The starting design is an 80-residue minibinder with a helix and a four-stranded sheet, set edge to edge against a strand of its target, an Lrp/AsnC family transcriptional regulator from a Candidatus Bathyarchaeota archaeon. Everything here, structures and binding outcomes alike, is computer prediction rather than measurement.

Target: MLSRQINGYKKGLKMLVILNVFVDQKKGDKVVKELSKLPEIKDIYEVVGECDLIALASVNDMGEFREFLKNKALSIKGVKSAVTMVVSHIYKKDGKTTYE

Starting design: MSDFKEILEEIRKEVKKDAKKWLKSKGIDASDDDLKVAVLVDPYKKEAYFFVKFGDYFFEYKVEFDEDFNPLDIIPLKLN

Computed backbone of the complex, before any changes:
């Protein structure tokens, strides 16, 4: 009963996903503009690294995330691919510890 | 770069190959540049889902990993 939050994607809780997005050359500004319109996307960062953008998405479950990829994220011209990871727990957010 | 990232890249190649094979069986000759791939990794469950998009076609694959994060199997899921 204590570990419900730790074990993941309980019905009714939002599923948070970090997206590492790879974009076609010279398409970054267009992709950022299109991603910014999506209500599932909470944050977008342009980074210097192995991917081009990092975004945080919030969806209700795996099925909704699949539809988000299919109909929205991967439909954006200039998005080449994405490596995404499920957030299992948030320890600190906006400079604030989140335990309790 | 990590070993896990390289493993994901190899799986990405495998799922693209499988999707292209299926598309060819339907008379569609897709190039690698036409396929968009996304992967969702859940390291806690030692699972990943790979998604391949080609136009209106969307392929999904489930991958399970062992204790060392080596892939055990790539399981095609139902085409949507």
């Amino acid at each position: 009963m204590l570990s419900r939050q730790i074990n993941g994607y309980k019905k009714g809780l939002k599923m948070l996903v970090i997206l590492n997005v790879f974009v076609d050359q010279k398409k970054g500004d267009k992709v950022v503009k299109e991603l910014s319109k999506l209500p599932e996307i909470k944050d977008i960062y342009e980074v210097v690294g192995e991917c081009d953008l990092i975004a945080l998405a919030s969806v209700n479950d795996m099925g909704e995330f699949r539809e988000f990829l299919k109909n929205k994220a991967l439909s954006i011209k200039g998005v080449k691919s994405a490596v995404t990871m499920v957030v299992s727990h948030i320890y600190k957010k906006d400079g604030k510890t989140t335990y309790e | 770069m990590s070993d896990f990232k390289e493993i994901l890249e190899e799986i990405r190649k495998e799922v693209k190959k499988d999707a292209k094979k299926w598309l060819k069986s339907k008379g569609i000759d897709a190039s690698d540049d036409d396929l968009k791939v996304a992967v969702l990794v859940d390291p806690y469950k030692k699972e990943a889902y790979f998604f391949v998009k080609f136009g209106d076609y969307f392929f999904e694959y489930k991958v399970e990993f062992d204790e060392d994060f080596n892939p055990l199997d790539i399981i095609p899921l139902k085409l949507n």

On the binder's first strand, V37, V39 and V41 make backbone hydrogen bonds with target A82, T84 and V86. Binder A38, L40, Y49, F51 and F58 cover a largely nonpolar surface that includes target M62, F65, L69 and L74. Binder K36 hydrogen-bonds to the target backbone at L74, I76 and V79, and binder K53 does so at K70. Salt bridges join binder K5 to target E50 and binder E60 to target R66. Each design below changes the binder and is compared with the baseline, the best design up to that point.

For the R12K, F51W, N80D variant, the interface is predicted to bind better. The larger W51 keeps the old phenylalanine's contacts with target R66 and L69 and also reaches M62 and F65. N80 had no steady partner, whereas D80 forms salt bridges with target R66 and K70, despite lying near the like-charged E67. K12 only grazes target S81, and binder V41 loses its backbone bond to V86. Wider nonpolar coverage and charge pairing are both plausible causes, but can't be separated. This becomes the baseline.

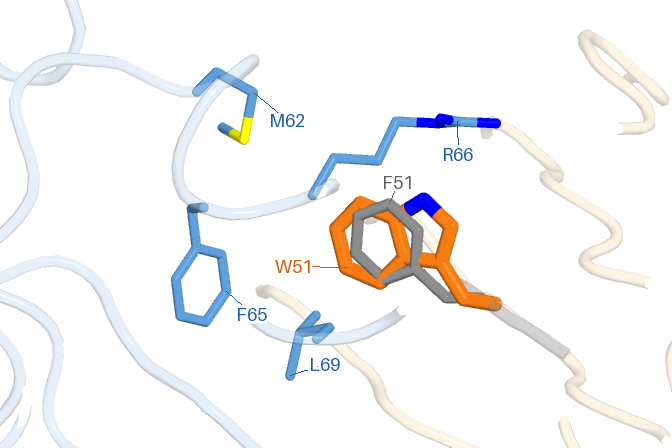
F51W beside target M62, F65, R66 and L69, with the old side chain gray, the new one orange and target residues blue. Only one of the repeated predictions is pictured each time, with dashes for its possible hydrogen bonds; a bond that most other predictions lack is treated as absent in the text.

It seems that V41P is favorable to predicted binding. Proline has no backbone NH to donate, and the hydrogen bond to target T84 gives way to a faint touch. Binder K5, K36 and L40 also lose contacts, so the interface doesn't explain the gain. Perhaps proline stiffens the end of the strand. P41 is carried forward.

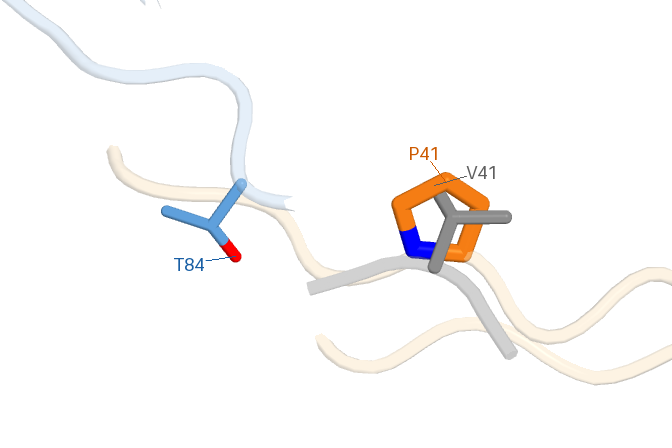
V41P with target T84.

One would expect the L40Y, K78E, D80N variant to bind more weakly than the baseline. L40 lay against target M62, T84, M85 and V86, and the bulkier, more polar tyrosine keeps only M62 and V86. N80 gives up the salt bridges to target R66 and K70. E78 removes a positive charge near R66 but finds no steady partner. Lost packing or lost charge pairing could be responsible, and the baseline stays.

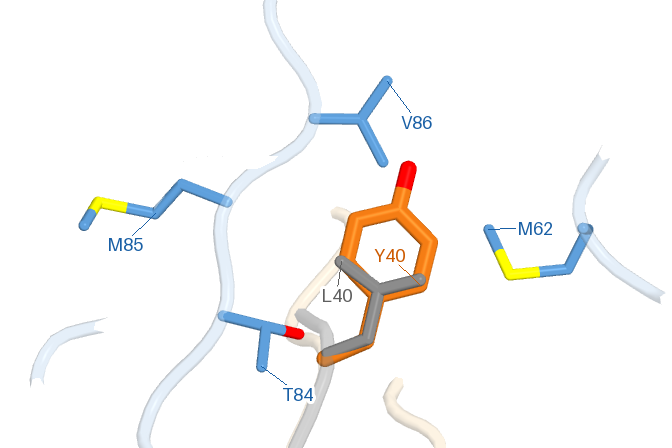
L40Y with target M62, T84, M85 and V86.

D73E is predicted to leave the stability of the complex about unchanged. This position on the binder's fourth strand has no steady target contact with either acid, so the extra methylene has little to act on. It isn't kept.

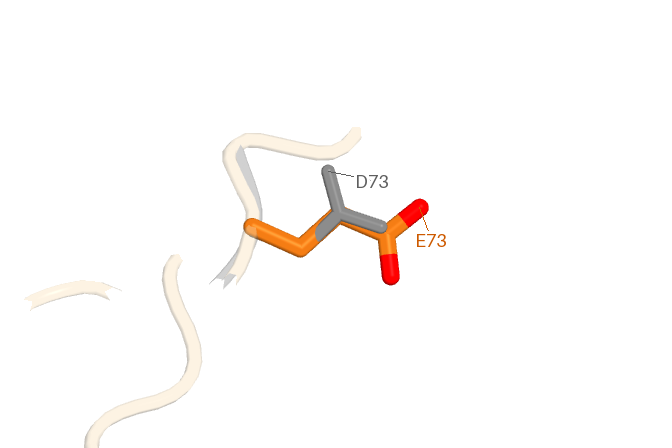
D73E, with no target residue close enough to draw.

If G55D were made, binding would probably be much the same. Neither the glycine nor the aspartate in this binder loop engages the target, and the baseline stands.

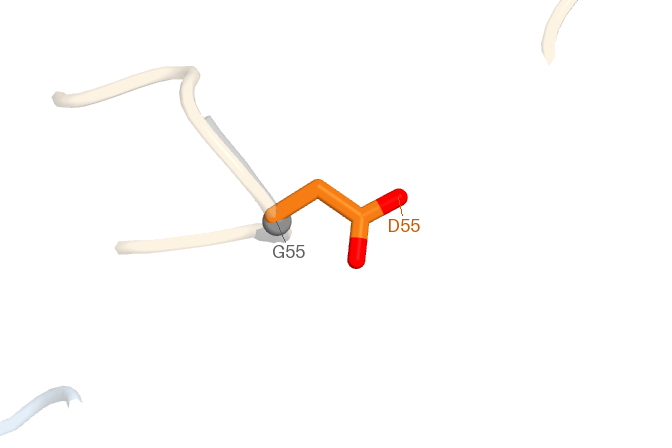
G55D, with no target residue near enough to show.

For the K5R, K36R, F58V variant, predicted binding is far worse. No reliable bound arrangement emerges, so only the old contacts can be described. K5 paired with target E50, K36 hydrogen-bonded to the backbone of L74 and I76, and F58 rested on R66, L69 and K70. Arginine's broad head may not fit where lysine's compact amine did, and valine covers much less than a ring, but no single change can be blamed. All are dropped.

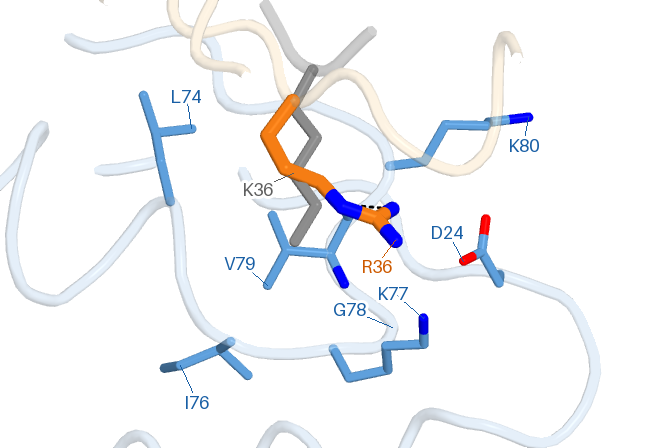
K36R with target D24, L74, I76, K77, G78, V79 and K80.

It seems that L8I, I11G and G55D together favor binding in the model. On the binder's helix, I8 meets target V83 where leucine made no steady contact, and binder F4 joins it there, while L40 loses touch with T84. Positions 11 and 55 still don't engage the target. Since G55D was neutral alone, the helix changes are the likelier cause, perhaps by settling nonpolar side chains over V83. All three enter the baseline.

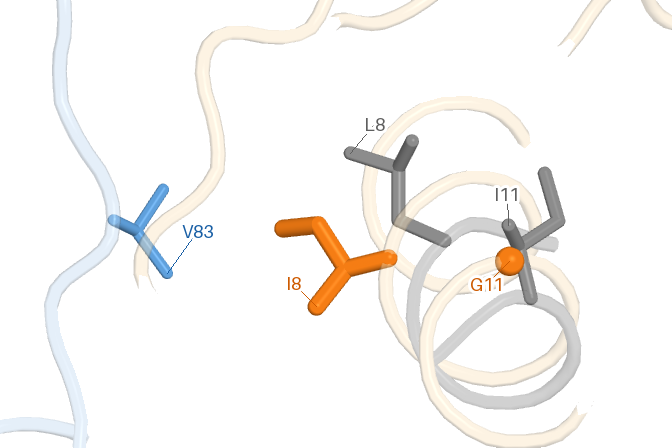
L8I and I11G with target V83.

One would expect the L40V variant to bind much more weakly. Leucine on the first strand reaches target M62, M85 and V86, while valine loses these and just brushes T84. Valine is also nonpolar and suits strands well, so the likely problem is that it is too short to reach this patch. L40 stays.

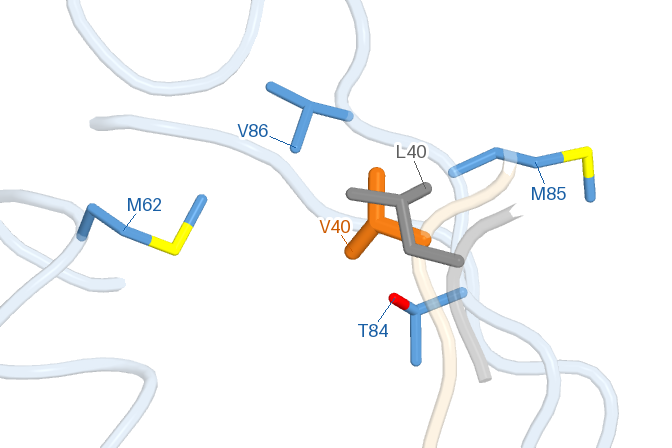
L40V with target M62, T84, M85 and V86.

E60D is predicted to stabilize the complex. Both acids form a salt bridge from the binder's third strand to target R66, but aspartate also nestles against the arginine. The shorter side chain probably makes a snugger pair with less flexibility to lose. D60 joins the baseline.

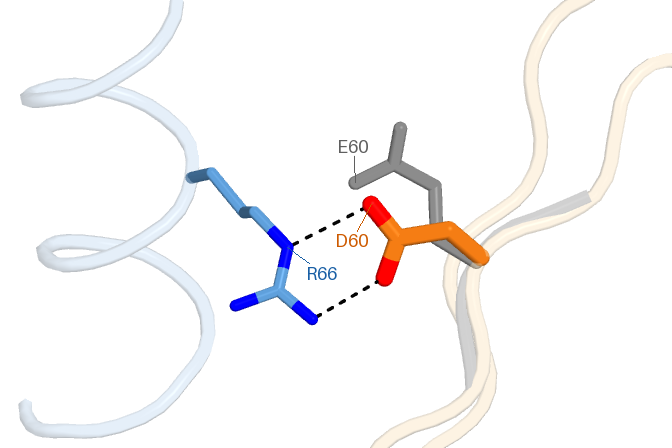
E60D with target R66.

If D60E, F65S and K78Q were made, binding would probably be badly compromised. E60 keeps the salt bridge to target R66 without the close packing, and Q78 loses the contact that lysine made with R66 despite their like charges. Binder F65 has no steady target contact, but serine there may weaken the fold. The binder shifts, picking up contacts at target E50, L74 and S81 while binder F4 leaves V83 and K36 leaves V79. Nothing is kept.

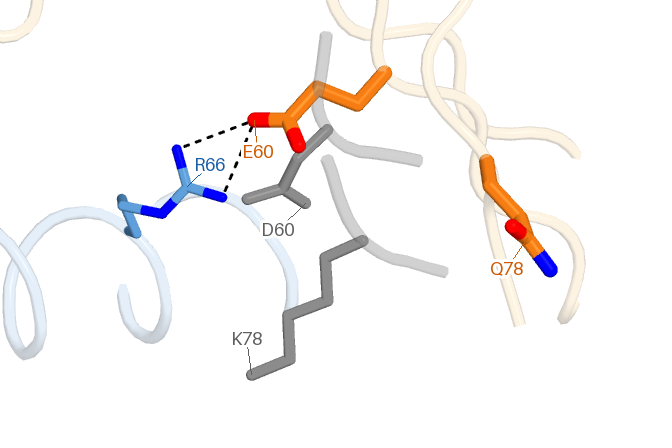
D60E and K78Q with target R66.

For the K62L variant, the interface is predicted to bind far worse. Neither residue at this spot on the binder's third strand steadily touches the target. Elsewhere, binder L40 and W51 gain contact with target M62 and F65 respectively, and binder F4 loses V83. These small rearrangements don't explain so large a drop. K62 stays.

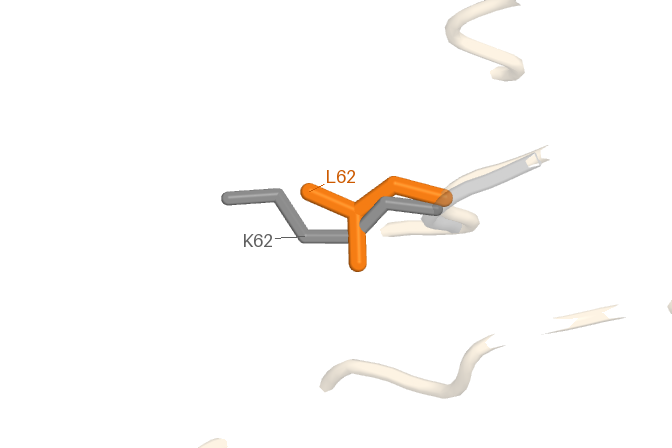
K62L, with no target residue close enough to draw.

It seems that W22R, D60E and K78Q together are strongly unfavorable to predicted binding. Positions 60 and 78 again lose their packing against target R66, and now binder D80 loses its salt bridge to it too. Binder F4 also comes off V83. Position 22 has no steady target contact, though replacing tryptophan with a charged residue could unsettle the binder's helix. A looser hold on R66 probably contributes, and the baseline is retained.

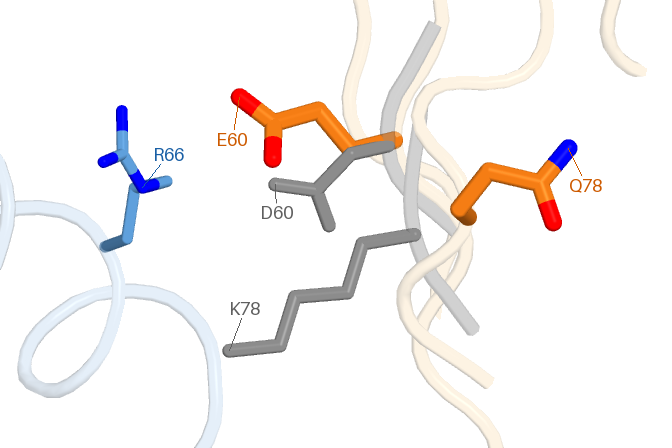
D60E and K78Q beside target R66.

One would expect the S25A variant to bind about as tightly as the baseline. Alanine generally suits a helix, but neither it nor serine engages the target from here. The change isn't adopted.

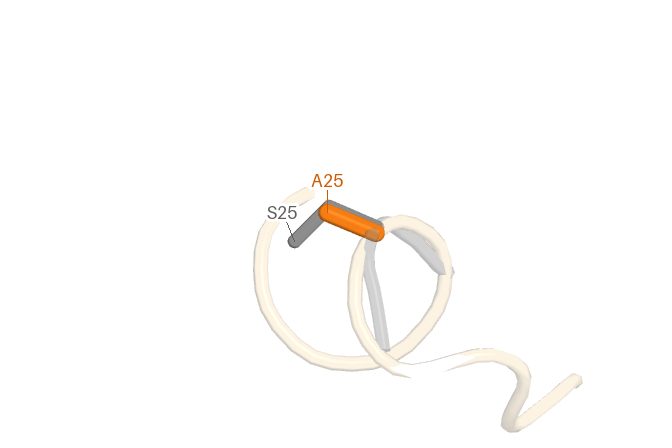
S25A, with no target residue near enough to show.

Y44K leaves the modelled complex about as stable as before. This binder loop position has no steady target contact with either side chain. Binder V37 loses a backbone hydrogen bond to target K80, apparently at little cost. Y44 remains.

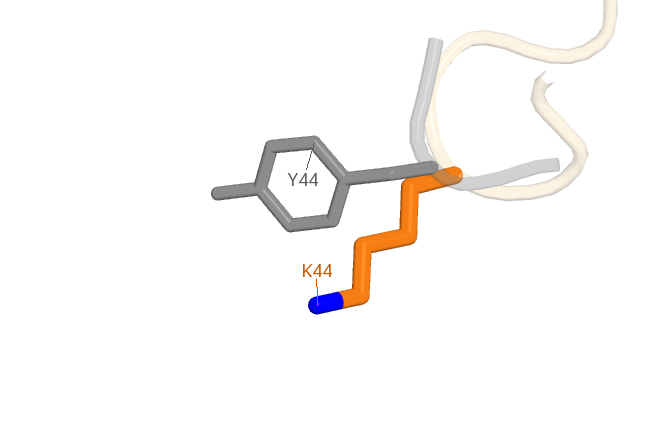
Y44K, with no target residue close enough to draw.

If K46R, F54Y and D60E were made, binding would probably be compromised. Positions 46 and 54, on the binder's second strand, don't engage the target before or after. E60 again holds the salt bridge to target R66 without the packing. Binder A38 and L40 gain contacts, while F4 loses target V83 and K36 loses its hydrogen bond to V79. The result fits the earlier preference for D60, though the other changes may contribute. None is carried forward.

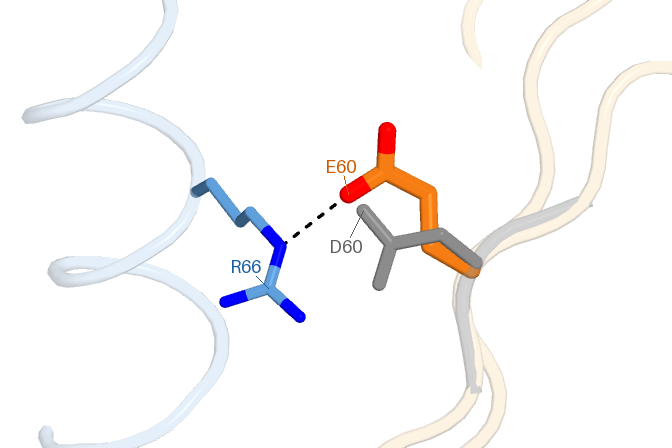
D60E with target R66.

For the E14A variant, predicted binding is essentially no different. The change removes a charge from a binder helix position that has no steady target partner either way, and the baseline stays.

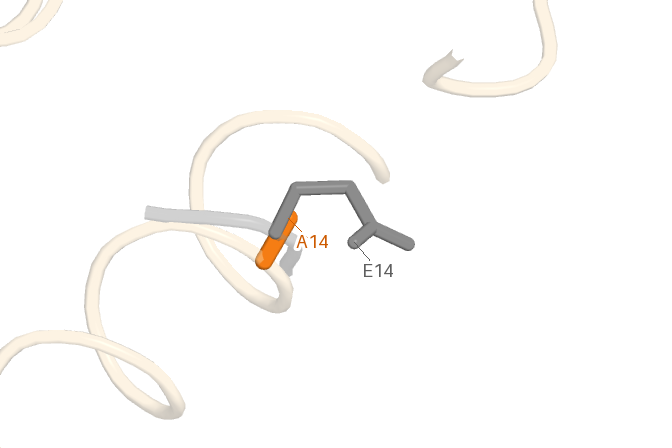
E14A, with no target residue near enough to show.

It seems that K36Y, A38W and F58T together are very unfavorable to predicted binding. The model can't place this binder with any certainty. Tyrosine can't reproduce the hydrogen bonds from lysine's amine to the target backbone at L74, I76 and V79. Tryptophan probably crowds the space where A38 met target L69, and threonine removes the ring that covered R66, L69 and K70. Any of these could be enough, and all are discarded.

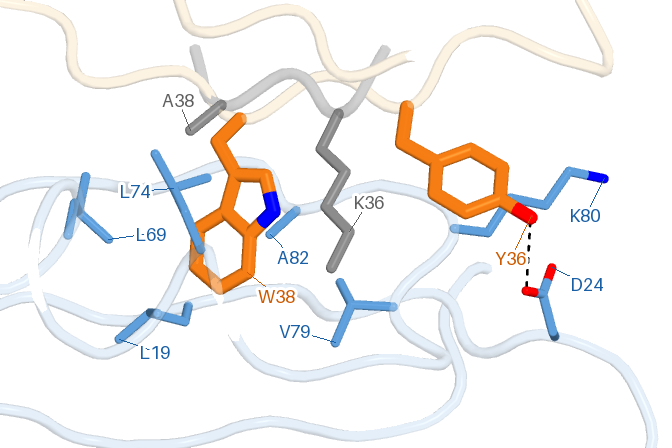
K36Y and A38W with target L19, D24, L69, L74, V79, K80 and A82.

One would expect the K36F, L40W, K53L variant to bind far more weakly. Both lysines' hydrogen bonds to the target backbone disappear, leaving F36 against target A82 and L53 against L74. W40 spreads over target M15, V17, V59, D61, M62, F65 and V86, but the binder shifts and its F4 and I8 come off V83. The added nonpolar contact apparently can't make up for lost anchors and a displaced helix. The baseline stands.

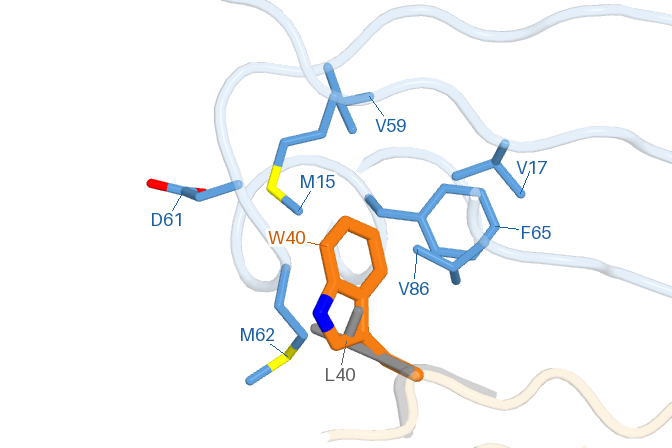
L40W, with the old binder laid onto the new pose, beside target M15, V17, V59, D61, M62, F65 and V86.

The best design overall is the one completed by E60D, which carries L8I, I11G, R12K, V41P, F51W, G55D, E60D and N80D. It is predicted to bind far better than the start, with a confidently modelled interface.

Final design: MSDFKEIIEEGKKEVKKDAKKWLKSKGIDASDDDLKVAVLPDPYKKEAYFWVKFDDYFFDYKVEFDEDFNPLDIIPLKLD

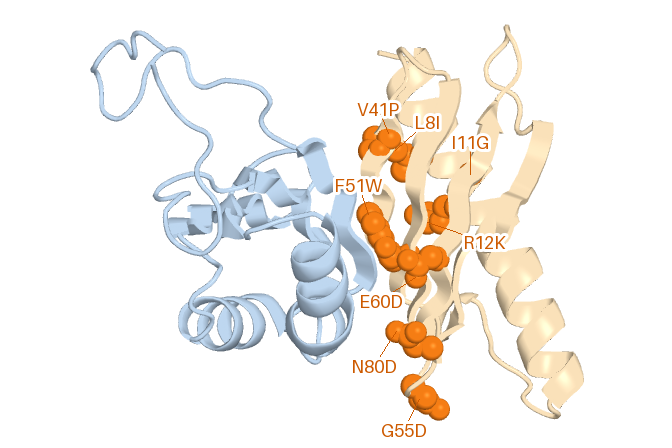
The whole final complex, with the target pale blue, the binder pale orange and side chains that differ from the start as orange spheres.

For this target, the predictions favor a binder strand that pairs through V37 and V39 with the target backbone from K80 to T84, while proline does well at binder position 41. Nonpolar side chains of the right size surround that pairing. Leucine at 40 reaches target M85 and V86, and shortening it to valine is costly. F4 and I8 cover target V83, and A38, W51 and F58 meet L69, though the individual contributions of these five are untested.

The predictions also favor lysines at binder positions 36 and 53 to hydrogen-bond with the target backbone from K70 to V79, and acids facing target R66 and K70: aspartate rather than glutamate at 60, and aspartate at 80. Replacing K36, F58 or K78, or enlarging L40, always lowers predicted binding here, although those changes only appear in combinations and so call for caution rather than individual blame. Single changes at binder positions 14, 25, 44, 55 and 73 make little predicted difference, but K62L is one to avoid, and shows that a position can matter without steadily touching the target.